The target is a VRR-NUC domain-containing protein from an unclassified Dysgonomonas, possibly just one domain of it. The binder is a nanobody, numbered sequentially rather than by an antibody scheme. All structures and binding effects here are computed, and none has been tested by experiment.

Target: MALTISEYEKLKEINNSKQKRNISFEEANIQAAFFTVAAMLPYDLDKTLFHIPNEGKRNPKFVKKSGIKKGVADVFLSKANSKYHGLYIEFKTEDGKQTADQIEFQKQVEAESYKYVVCRSASQGIEVLKEYLKDR

Starting nanobody: QVQLVETGGGLVQAGGSLRLSCATSGFEFSPYAKGWYRQAPGKERELVASIIFGMFIYYADSVKGRFTISRDNAKNTISLEMNSLKPDDTAVYYCNIGYNFFGGERNWGQGTQVTVSS

Predicted starting complex, target first:
């Protein structure tokens, strides 16, 4: 049985009360909330919207041999729309910046007509996803 | 068998307010989320707001700042407070549940009609 109680998500609800700041707005937590809401949307995304495992194990030999690459975005949607071959989403906290590897990845995929968007909340990611899917 | 009962709809003038309520029961698995949807005539049903075990809250951009989702764990209900209503908010409103996986079968209630006149 899956239990979804998350301290991070609860802290986000009390955000504007001047109580404890949501100190763990980690990119992974934003990503998890994004997938939960995405599953509630009226789109069939089961096979086409997924997390890209872009962090390798600490063994450098394994990382090189496994094909894991620095800078690859967090999420990919393998559905084309009228303009793009697919959608990459990179989640950042409010203060987070793209690394040089992430900027280079963005340039390369945009040159290949993929859409790439940096999102700083799960809600922003959902609106990007909805807008992308409407343009099919 | 999931049971969903929506109440609180009605006719209201633009700029007005309504509060919807939803009773949910009968889950086979504990749901990760509960949410409000709406469907205007001739349009697809859309997710308006959701709450994930009372922790994370999502709002569609079209209602953000005007609508508030909340829950009452003691009564196993969720509510949607709708303020600054616009004619474009006219729709049948439905509540439903969500899980962390795609493709789950959904049963819908009768919904509650919200009509916003100008």
């Amino acid at each position: 049985m899956a239990l979804t109680i998350s301290e991070y998500e609860k802290l986000k609800e009390i955000n504007n009360s001047k109580q404890k700041r949501n100190i763990s707005f980690e990119e992974a937590n934003i990503q998890a909330a994004f997938f939960t809401v995405a599953a509630m949307l009226p789109y069939d995304l089961d096979k086409t919207l997924f997390h890209i495992p872009n962090e390798g194990k600490r063994n450098p030999k394994f990382v090189k041999k496994s094909g894991i690459k620095k800078g690859v975005a967090d999420v990919f949607l393998s559905k084309a729309n009228s303009k793009y071959h697919g959608l990459y989403i990179e989640f950042k906290t409010e203060d987070g910046k793209q690394t040089a590897d992430q900027i280079e990845f963005q340039k390369q995929v945009e040159a290949e007509s993929y859409k790439y968007v940096v999102c700083r909340s799960a809600s922003q990611g959902i609106e990007v996803l909805k807008e992308y899917l409407k343009d099919r | 068998q999931v049971q969903l009962v929506e109440t609180g709809g009605g006719l209201v003038q633009a700029g007005g307010s309504l509060r919807l309520s939803c009773a949910t029961s009968g889950f086979e698995f504990s749901p990760y989320a509960k949410g409000w949807y709406r469907q205007a005539p001739g349009k697809e049903r859309e997710l308006v707001a959701s709450i994930i075990f009372g922790m994370f809250i999502y709002y569609a951009d079209s209602v953000k700042g005007r609508f508030t989702i909340s829950r009452d764990n003691a009564k196993n209900t969720i509510s949607l407070e709708m303020n600054s209503l616009k004619p474009d908010d006219t729709a049948v409103y439905y509540c439903n549940i969500g899980y962390n996986f795609f493709g789950g079968e959904r049963n819908w209630g009768q919904g509650t009609q919200v009509t916003v006149s100008s």

The nanobody sits against a largely helical surface. Its A33, L47 and S50 surround the target's M40, while its Y37 and R106 hydrogen-bond to the target backbone at M40 and A39. From CDR2, F56 rests on the target's A33, V37 and A122, and Y58 lies alongside. CDR3's F102 covers the target's A38, A39, L45 and D46. Each round makes substitutions in the parent, the best nanobody so far.

What does G98T/F102L do in CDR3? It is predicted to bind more weakly, and the parent stays. G98 only grazes the target's M40, while F102 supplies an aromatic contact. The variant cannot be placed reliably, so its contacts are unknown and neither substitution can be singled out.

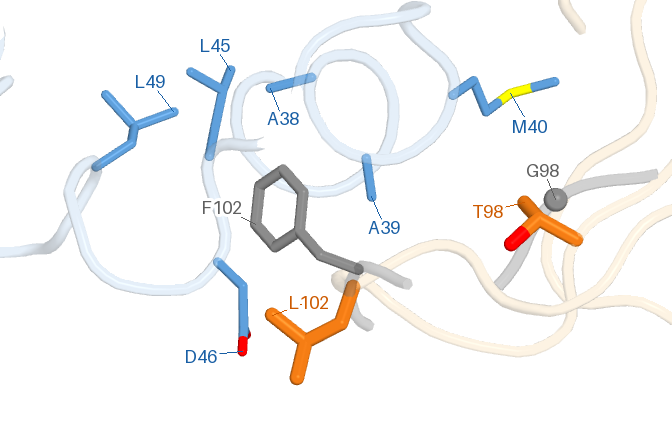
G98T/F102L laid onto the parent's pose near target A38, A39, M40, L45 and D46, with old side chains gray, new ones orange and target residues blue. Here and below, any dashes link polar atoms that lie close in one sampled model; the text goes by what most predictions agree on, which may be fewer bonds.

How does I52V/F56A fare in CDR2? Predicted binding is about the same, and the pair is not kept. The pose shifts: position 52 trades the target's T36 for Y8, and A56 leaves the phenylalanine's patch to brush the target's F25. The binder's I57 now meets target T36 and V37, and its F53 reaches Y8, perhaps offsetting the contacts lost by F56 and F102.

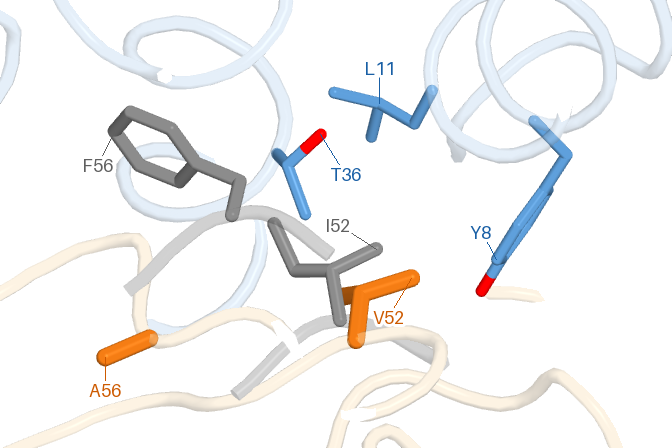
I52V/F56A near target Y8, L11 and T36, with the parent laid onto the new pose.

What happens with R106H in CDR3? The predicted effect is strongly negative, so arginine stays. R106 hydrogen-bonds to the backbone of the target's A39, whereas the variant has no dependable pose. Histidine is shorter and usually uncharged, and probably cannot make the same bond.

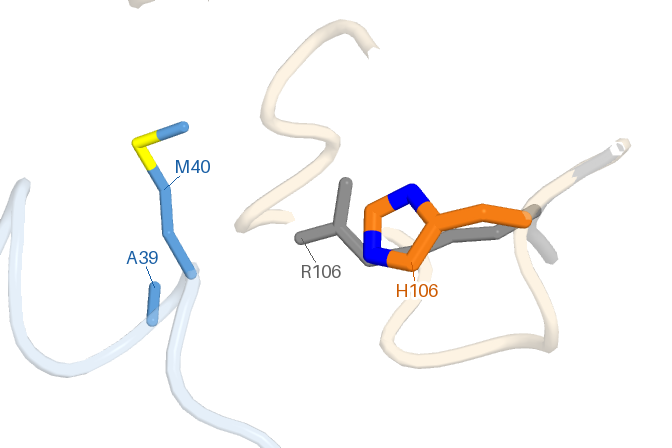
R106H laid onto the parent's pose beside target A39 and M40.

How does CDR1 respond to Y32R? Binding is predicted to change little, and the parent is retained. The tyrosine lies against the target's T4, while the arginine just skims I5. That aromatic contact appears to contribute little.

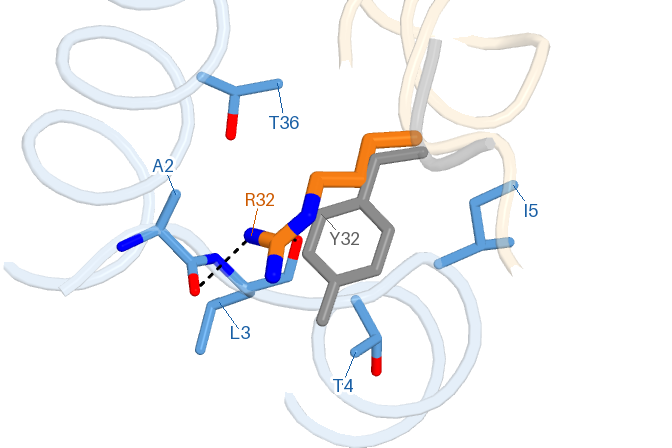
Y32R beside target A2, L3, T4, I5 and T36.

What about F53Q/G54K in CDR2? The variant performs on a par with the parent in silico and is set aside. Glutamine touches the target's I5 as phenylalanine does, and lysine, like glycine, finds no lasting partner. The pose shifts and the binder's F102 leaves target A38, A39 and L45, apparently at little cost.

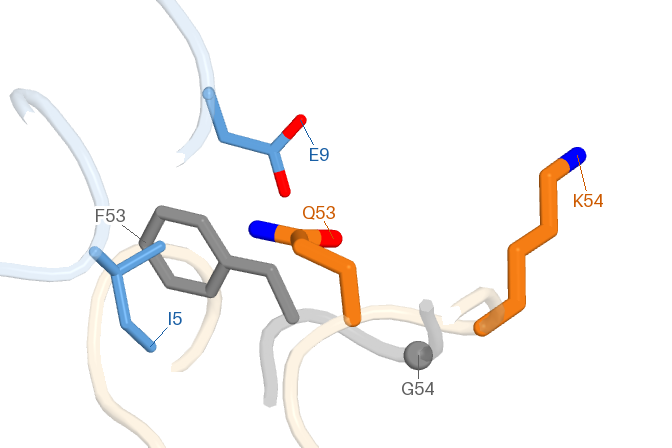
F53Q/G54K near target I5 and E9, with the parent laid onto the new pose.

Does Y32F/F101P alter the picture? The predicted effect is neutral, and neither substitution is kept. Position 32 moves from the target's T4 to a faint contact with T36, and position 101 gives up its light touch on target A39. In the shifted pose, the binder's A33 also leaves target M40, and F102 leaves A38 and A39. The contacts do not explain why these losses are tolerated.

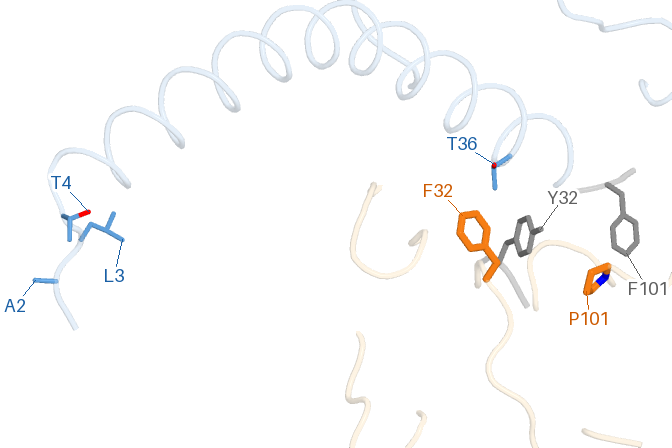
Y32F/F101P with target A2, L3, T4 and T36.

What follows from Y58F in CDR2? It is predicted to impair binding severely and is dropped. Y58 rests against the target's V37, S123 and I126 and hydrogen-bonds to E127 and K130. Phenylalanine removes only the hydroxyl, yet no reliable pose remains, which suggests that the ring needs those polar bonds to hold the nanobody in place.

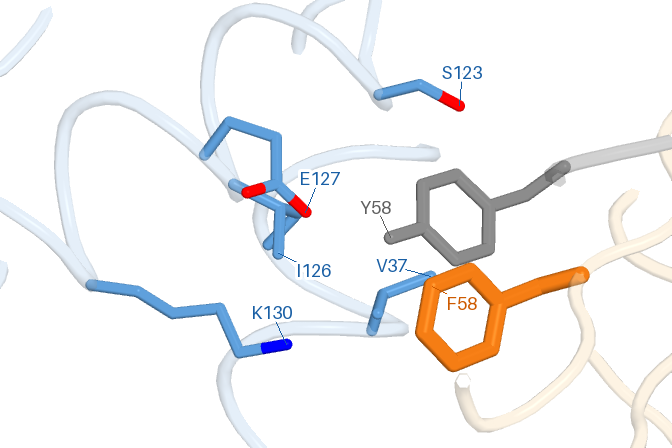
Y58F among target V37, S123, I126, E127 and K130.

What is the effect of G98F in CDR3? It is a comparable predicted binder, so the parent stands. Glycine scarcely reaches the target's M40, while phenylalanine settles against it. The pose shifts, however, and the binder's F102 loses target A38, A39 and L45, so one hydrophobic contact may simply replace another.

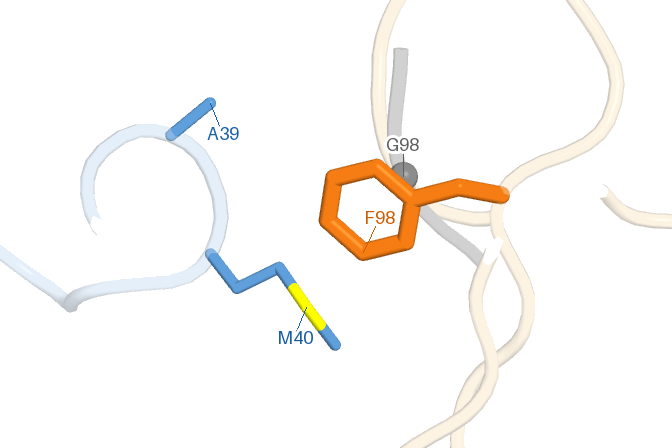
G98F next to target A39 and M40.

And F101Q, in the same loop? Predicted binding is essentially unchanged, and the substitution is not adopted. F101 only brushes the target's A39, and glutamine makes no consistent contact. The pose moves, bringing the binder's F53 onto target Y8. Position 101 seems peripheral.

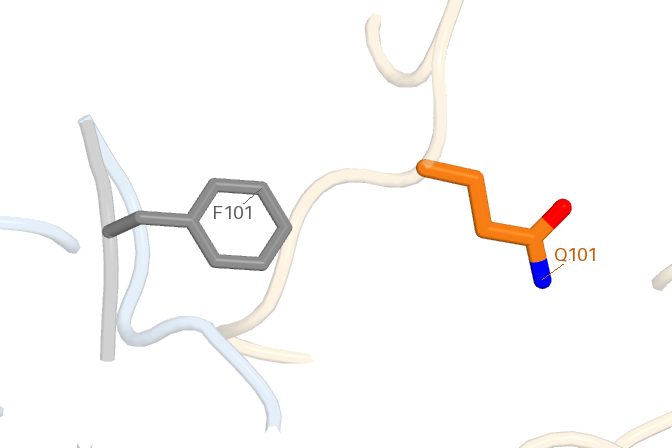
F101Q with the parent laid onto the new pose and no target residue close enough to draw.

How does Y58F/F101L compare? It underperforms by a wide margin in silico and is discarded. The variant cannot be positioned with confidence. F101 has only a marginal contact with the target's A39 to lose, and Y58F does similar damage alone, so the missing hydroxyl for target E127 and K130 is the likely cause.

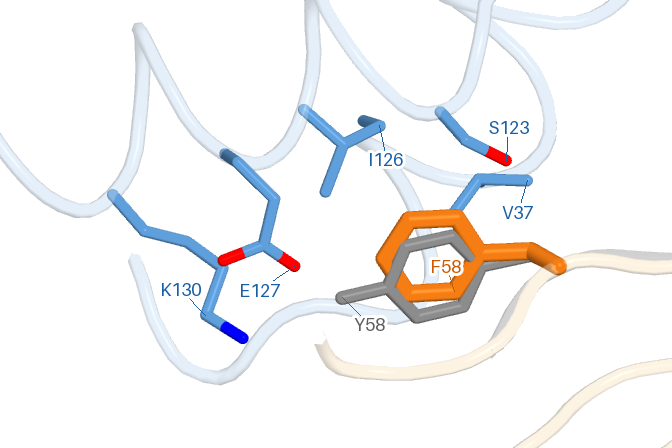
Y58F laid onto the parent's pose among target V37, S123, I126, E127 and K130.

What comes of M55G in CDR2? The variant is predicted to bind more tightly and becomes the parent. Neither methionine nor glycine makes a lasting target contact, but the pose shifts and the binder's I52 gains the target's A33. The benefit is probably indirect: glycine allows backbone angles that other residues disfavor, and may let the loop seat better.

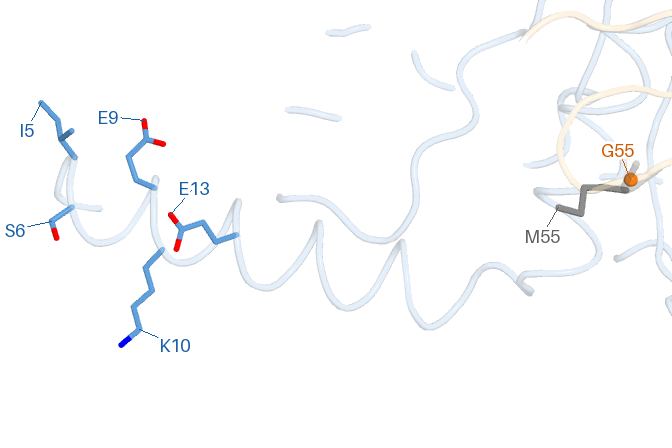
M55G near target I5, S6, E9, K10 and E13.

How does K34F/Y58N perform? It is a far poorer predicted binder, and the M55G parent remains. K34 only skims the target's M40, while Y58 spans the patch from target V37 to K130. No trustworthy pose emerges. Asparagine can hydrogen-bond but lacks tyrosine's ring and reach, a plausible cause, although K34F may contribute.

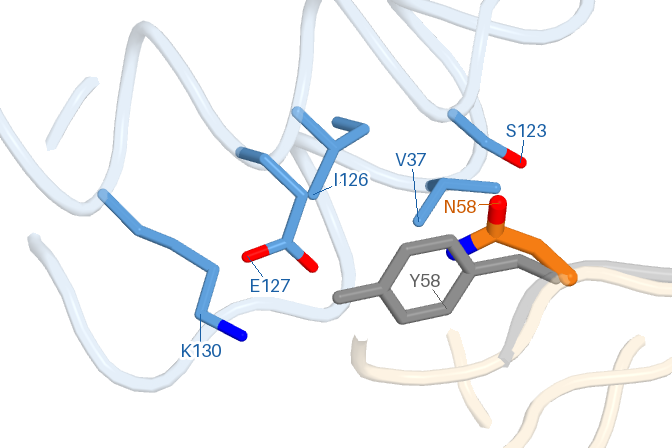
Y58N laid onto the parent's pose beside target V37, S123, I126, E127 and K130.

What does G35V/Y58Q bring? It is predicted to bind much more weakly and is not carried forward. Again the placement is uncertain. Glutamine is longer than asparagine but still offers no ring to the target's V37 and I126. Valine also adds bulk where G35 grazes target M40, so the two effects cannot be separated.

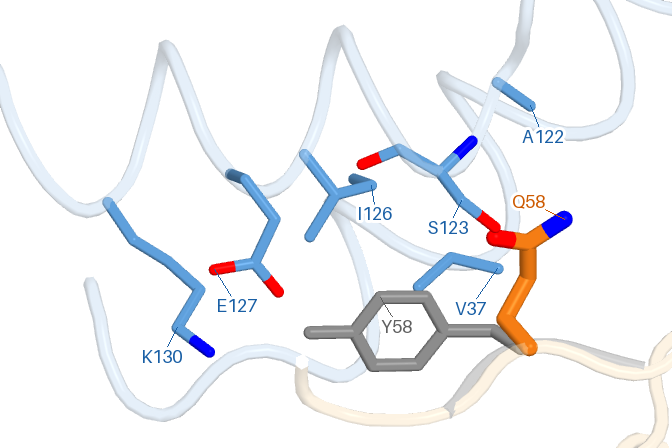
Y58Q laid onto the parent's pose among target V37, A122, S123, I126, E127 and K130.

Where does G54D/Y99R lead? The predicted effect is positive, and both substitutions join M55G in the parent. Neither original residue has a regular target partner. D54 now lies against the target's Y8, hydrogen-bonds to it and forms a salt bridge with K12, while R99 lightly touches target A2. The binder's I52 and F53 also gain target Y8 and T4, respectively. Pairing an acid with that lysine is a plausible explanation, but neither substitution is tried alone.

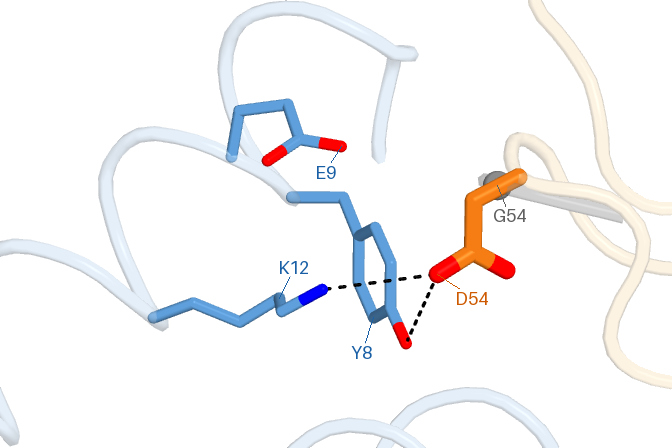
G54D with target Y8, E9 and K12, the parent laid onto the new pose.

What difference does F102M make in CDR3? The prediction shows almost none, and F102 is retained. In this parent the phenylalanine no longer holds a stable target contact. Methionine reaches the target's D46, but the binder's D54 loses its hydrogen bond to target Y8, and the two may cancel.

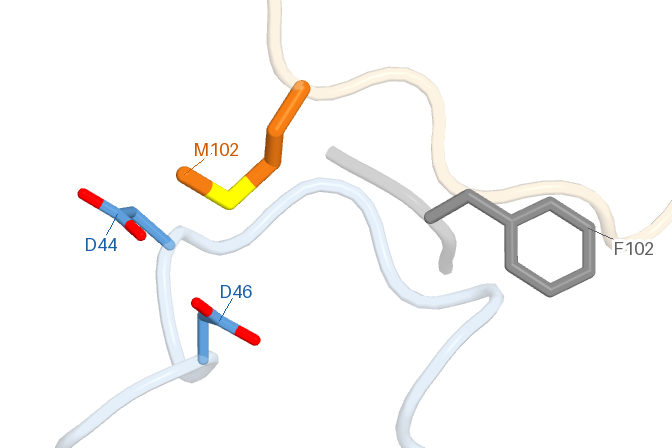
F102M near target D44 and D46, with the parent laid onto the new pose.

What happens to binding with F56P in CDR2? It is predicted to be greatly impaired, so F56 stays. Proline meets the target's T36 instead of A33, V37 and A122. As the pose shifts, the binder's I52 loses target Y8 and A33, and F53 loses T4. New contacts from the binder's Y37 to target P42 and from K64 to S123 evidently fail to compensate. Since alanine is tolerated here alongside I52V, proline's backbone constraint may matter as well as the missing aromatic ring.

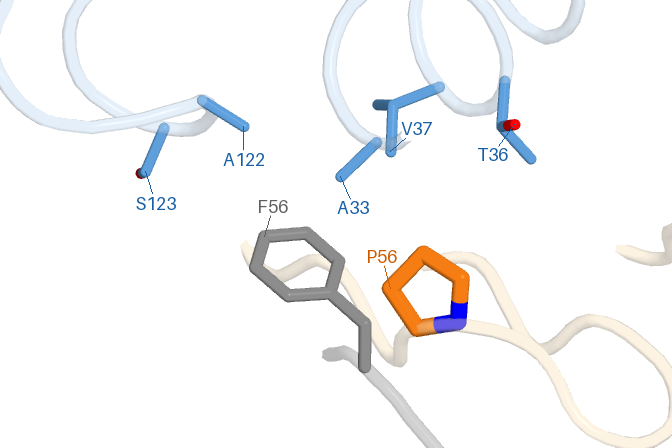
F56P among target A33, T36, V37, A122 and S123.

How does F53P fare in the same loop? It outperforms the parent in silico and replaces it. F53 lies against the target's L3, T4, I5, Y8 and T36, whereas proline merely grazes T36. The pose shifts, the binder's S50 leaves target M40, and I52 and D54 lose their packing and hydrogen bond, respectively, with target Y8. These contacts do not explain the gain, though proline may stiffen the loop in a useful shape.

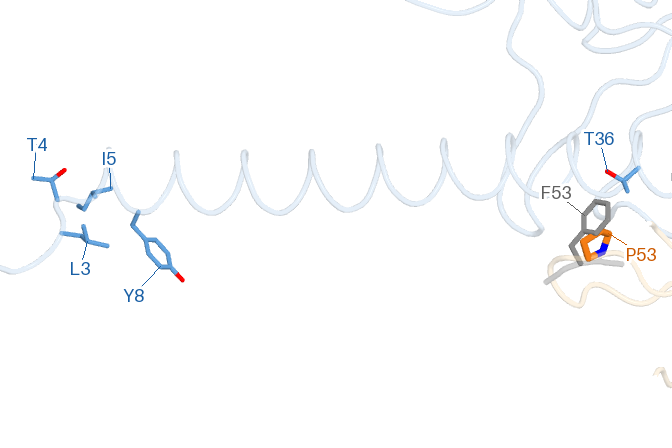
F53P beside target L3, T4, I5, Y8 and T36.

What does K34T/I97T change? Predicted binding stays level, and the pair is not kept. Both positions only brush the target's M40, before and after. Elsewhere the binder's E46 gains target K130, F101 reaches M40, and R106 hydrogen-bonds to the backbone of L41, without a clear net benefit.

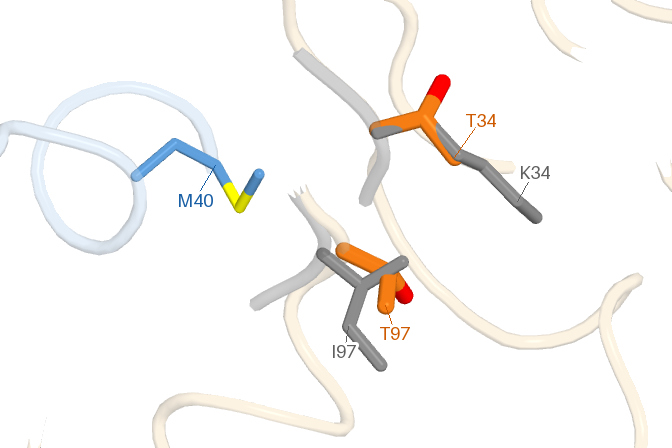
K34T/I97T beside target M40.

The best design overall carries F53P/G54D/M55G/Y99R. It is a far better predicted binder than the starting nanobody, and its interface is modeled with confidence.

Final nanobody: QVQLVETGGGLVQAGGSLRLSCATSGFEFSPYAKGWYRQAPGKERELVASIIPDGFIYYADSVKGRFTISRDNAKNTISLEMNSLKPDDTAVYYCNIGRNFFGGERNWGQGTQVTVSS

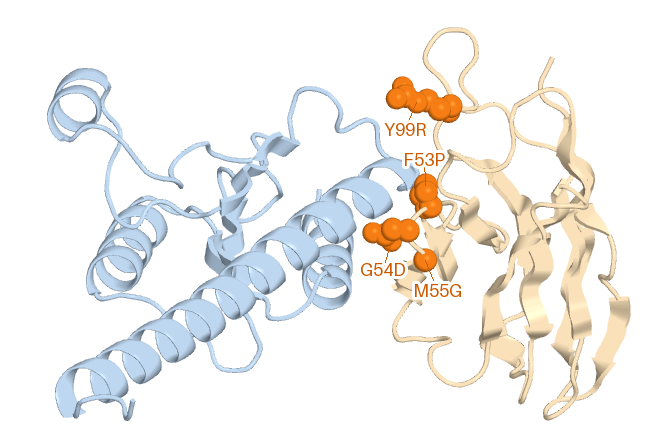
The final complex, with the target pale blue, the binder pale orange and side chains that differ from the start as orange spheres.

What does this target want from a binder? The predictions favor tyrosine at binder position 58, with its ring on the target's V37, S123 and I126 and its hydroxyl bonding to E127 and K130. They favor arginine at 106 to reach the backbone of target A39. The target's M40 is enclosed by the binder's A33, Y37, L47 and R106, while the hydrophobic I52 and F56 together cover target A33, T36, V37 and A122. At the edges, the binder's E44 hydrogen-bonds to target Y43, and backbone hydrogen bonds link L47 to target K130 and D61 to target E127.

The predictions also favor proline, aspartate and glycine at binder positions 53 to 55, with the aspartate tried only alongside R99. None of these is among the final design's main contacts, so loop shape may be what counts. Positions 32 and 101 appear permissive, and extra contacts alone do not ensure a predicted gain. The changes to avoid are replacing Y58, even with phenylalanine, putting histidine at 106 or proline at 56, and combining G98T with F102L.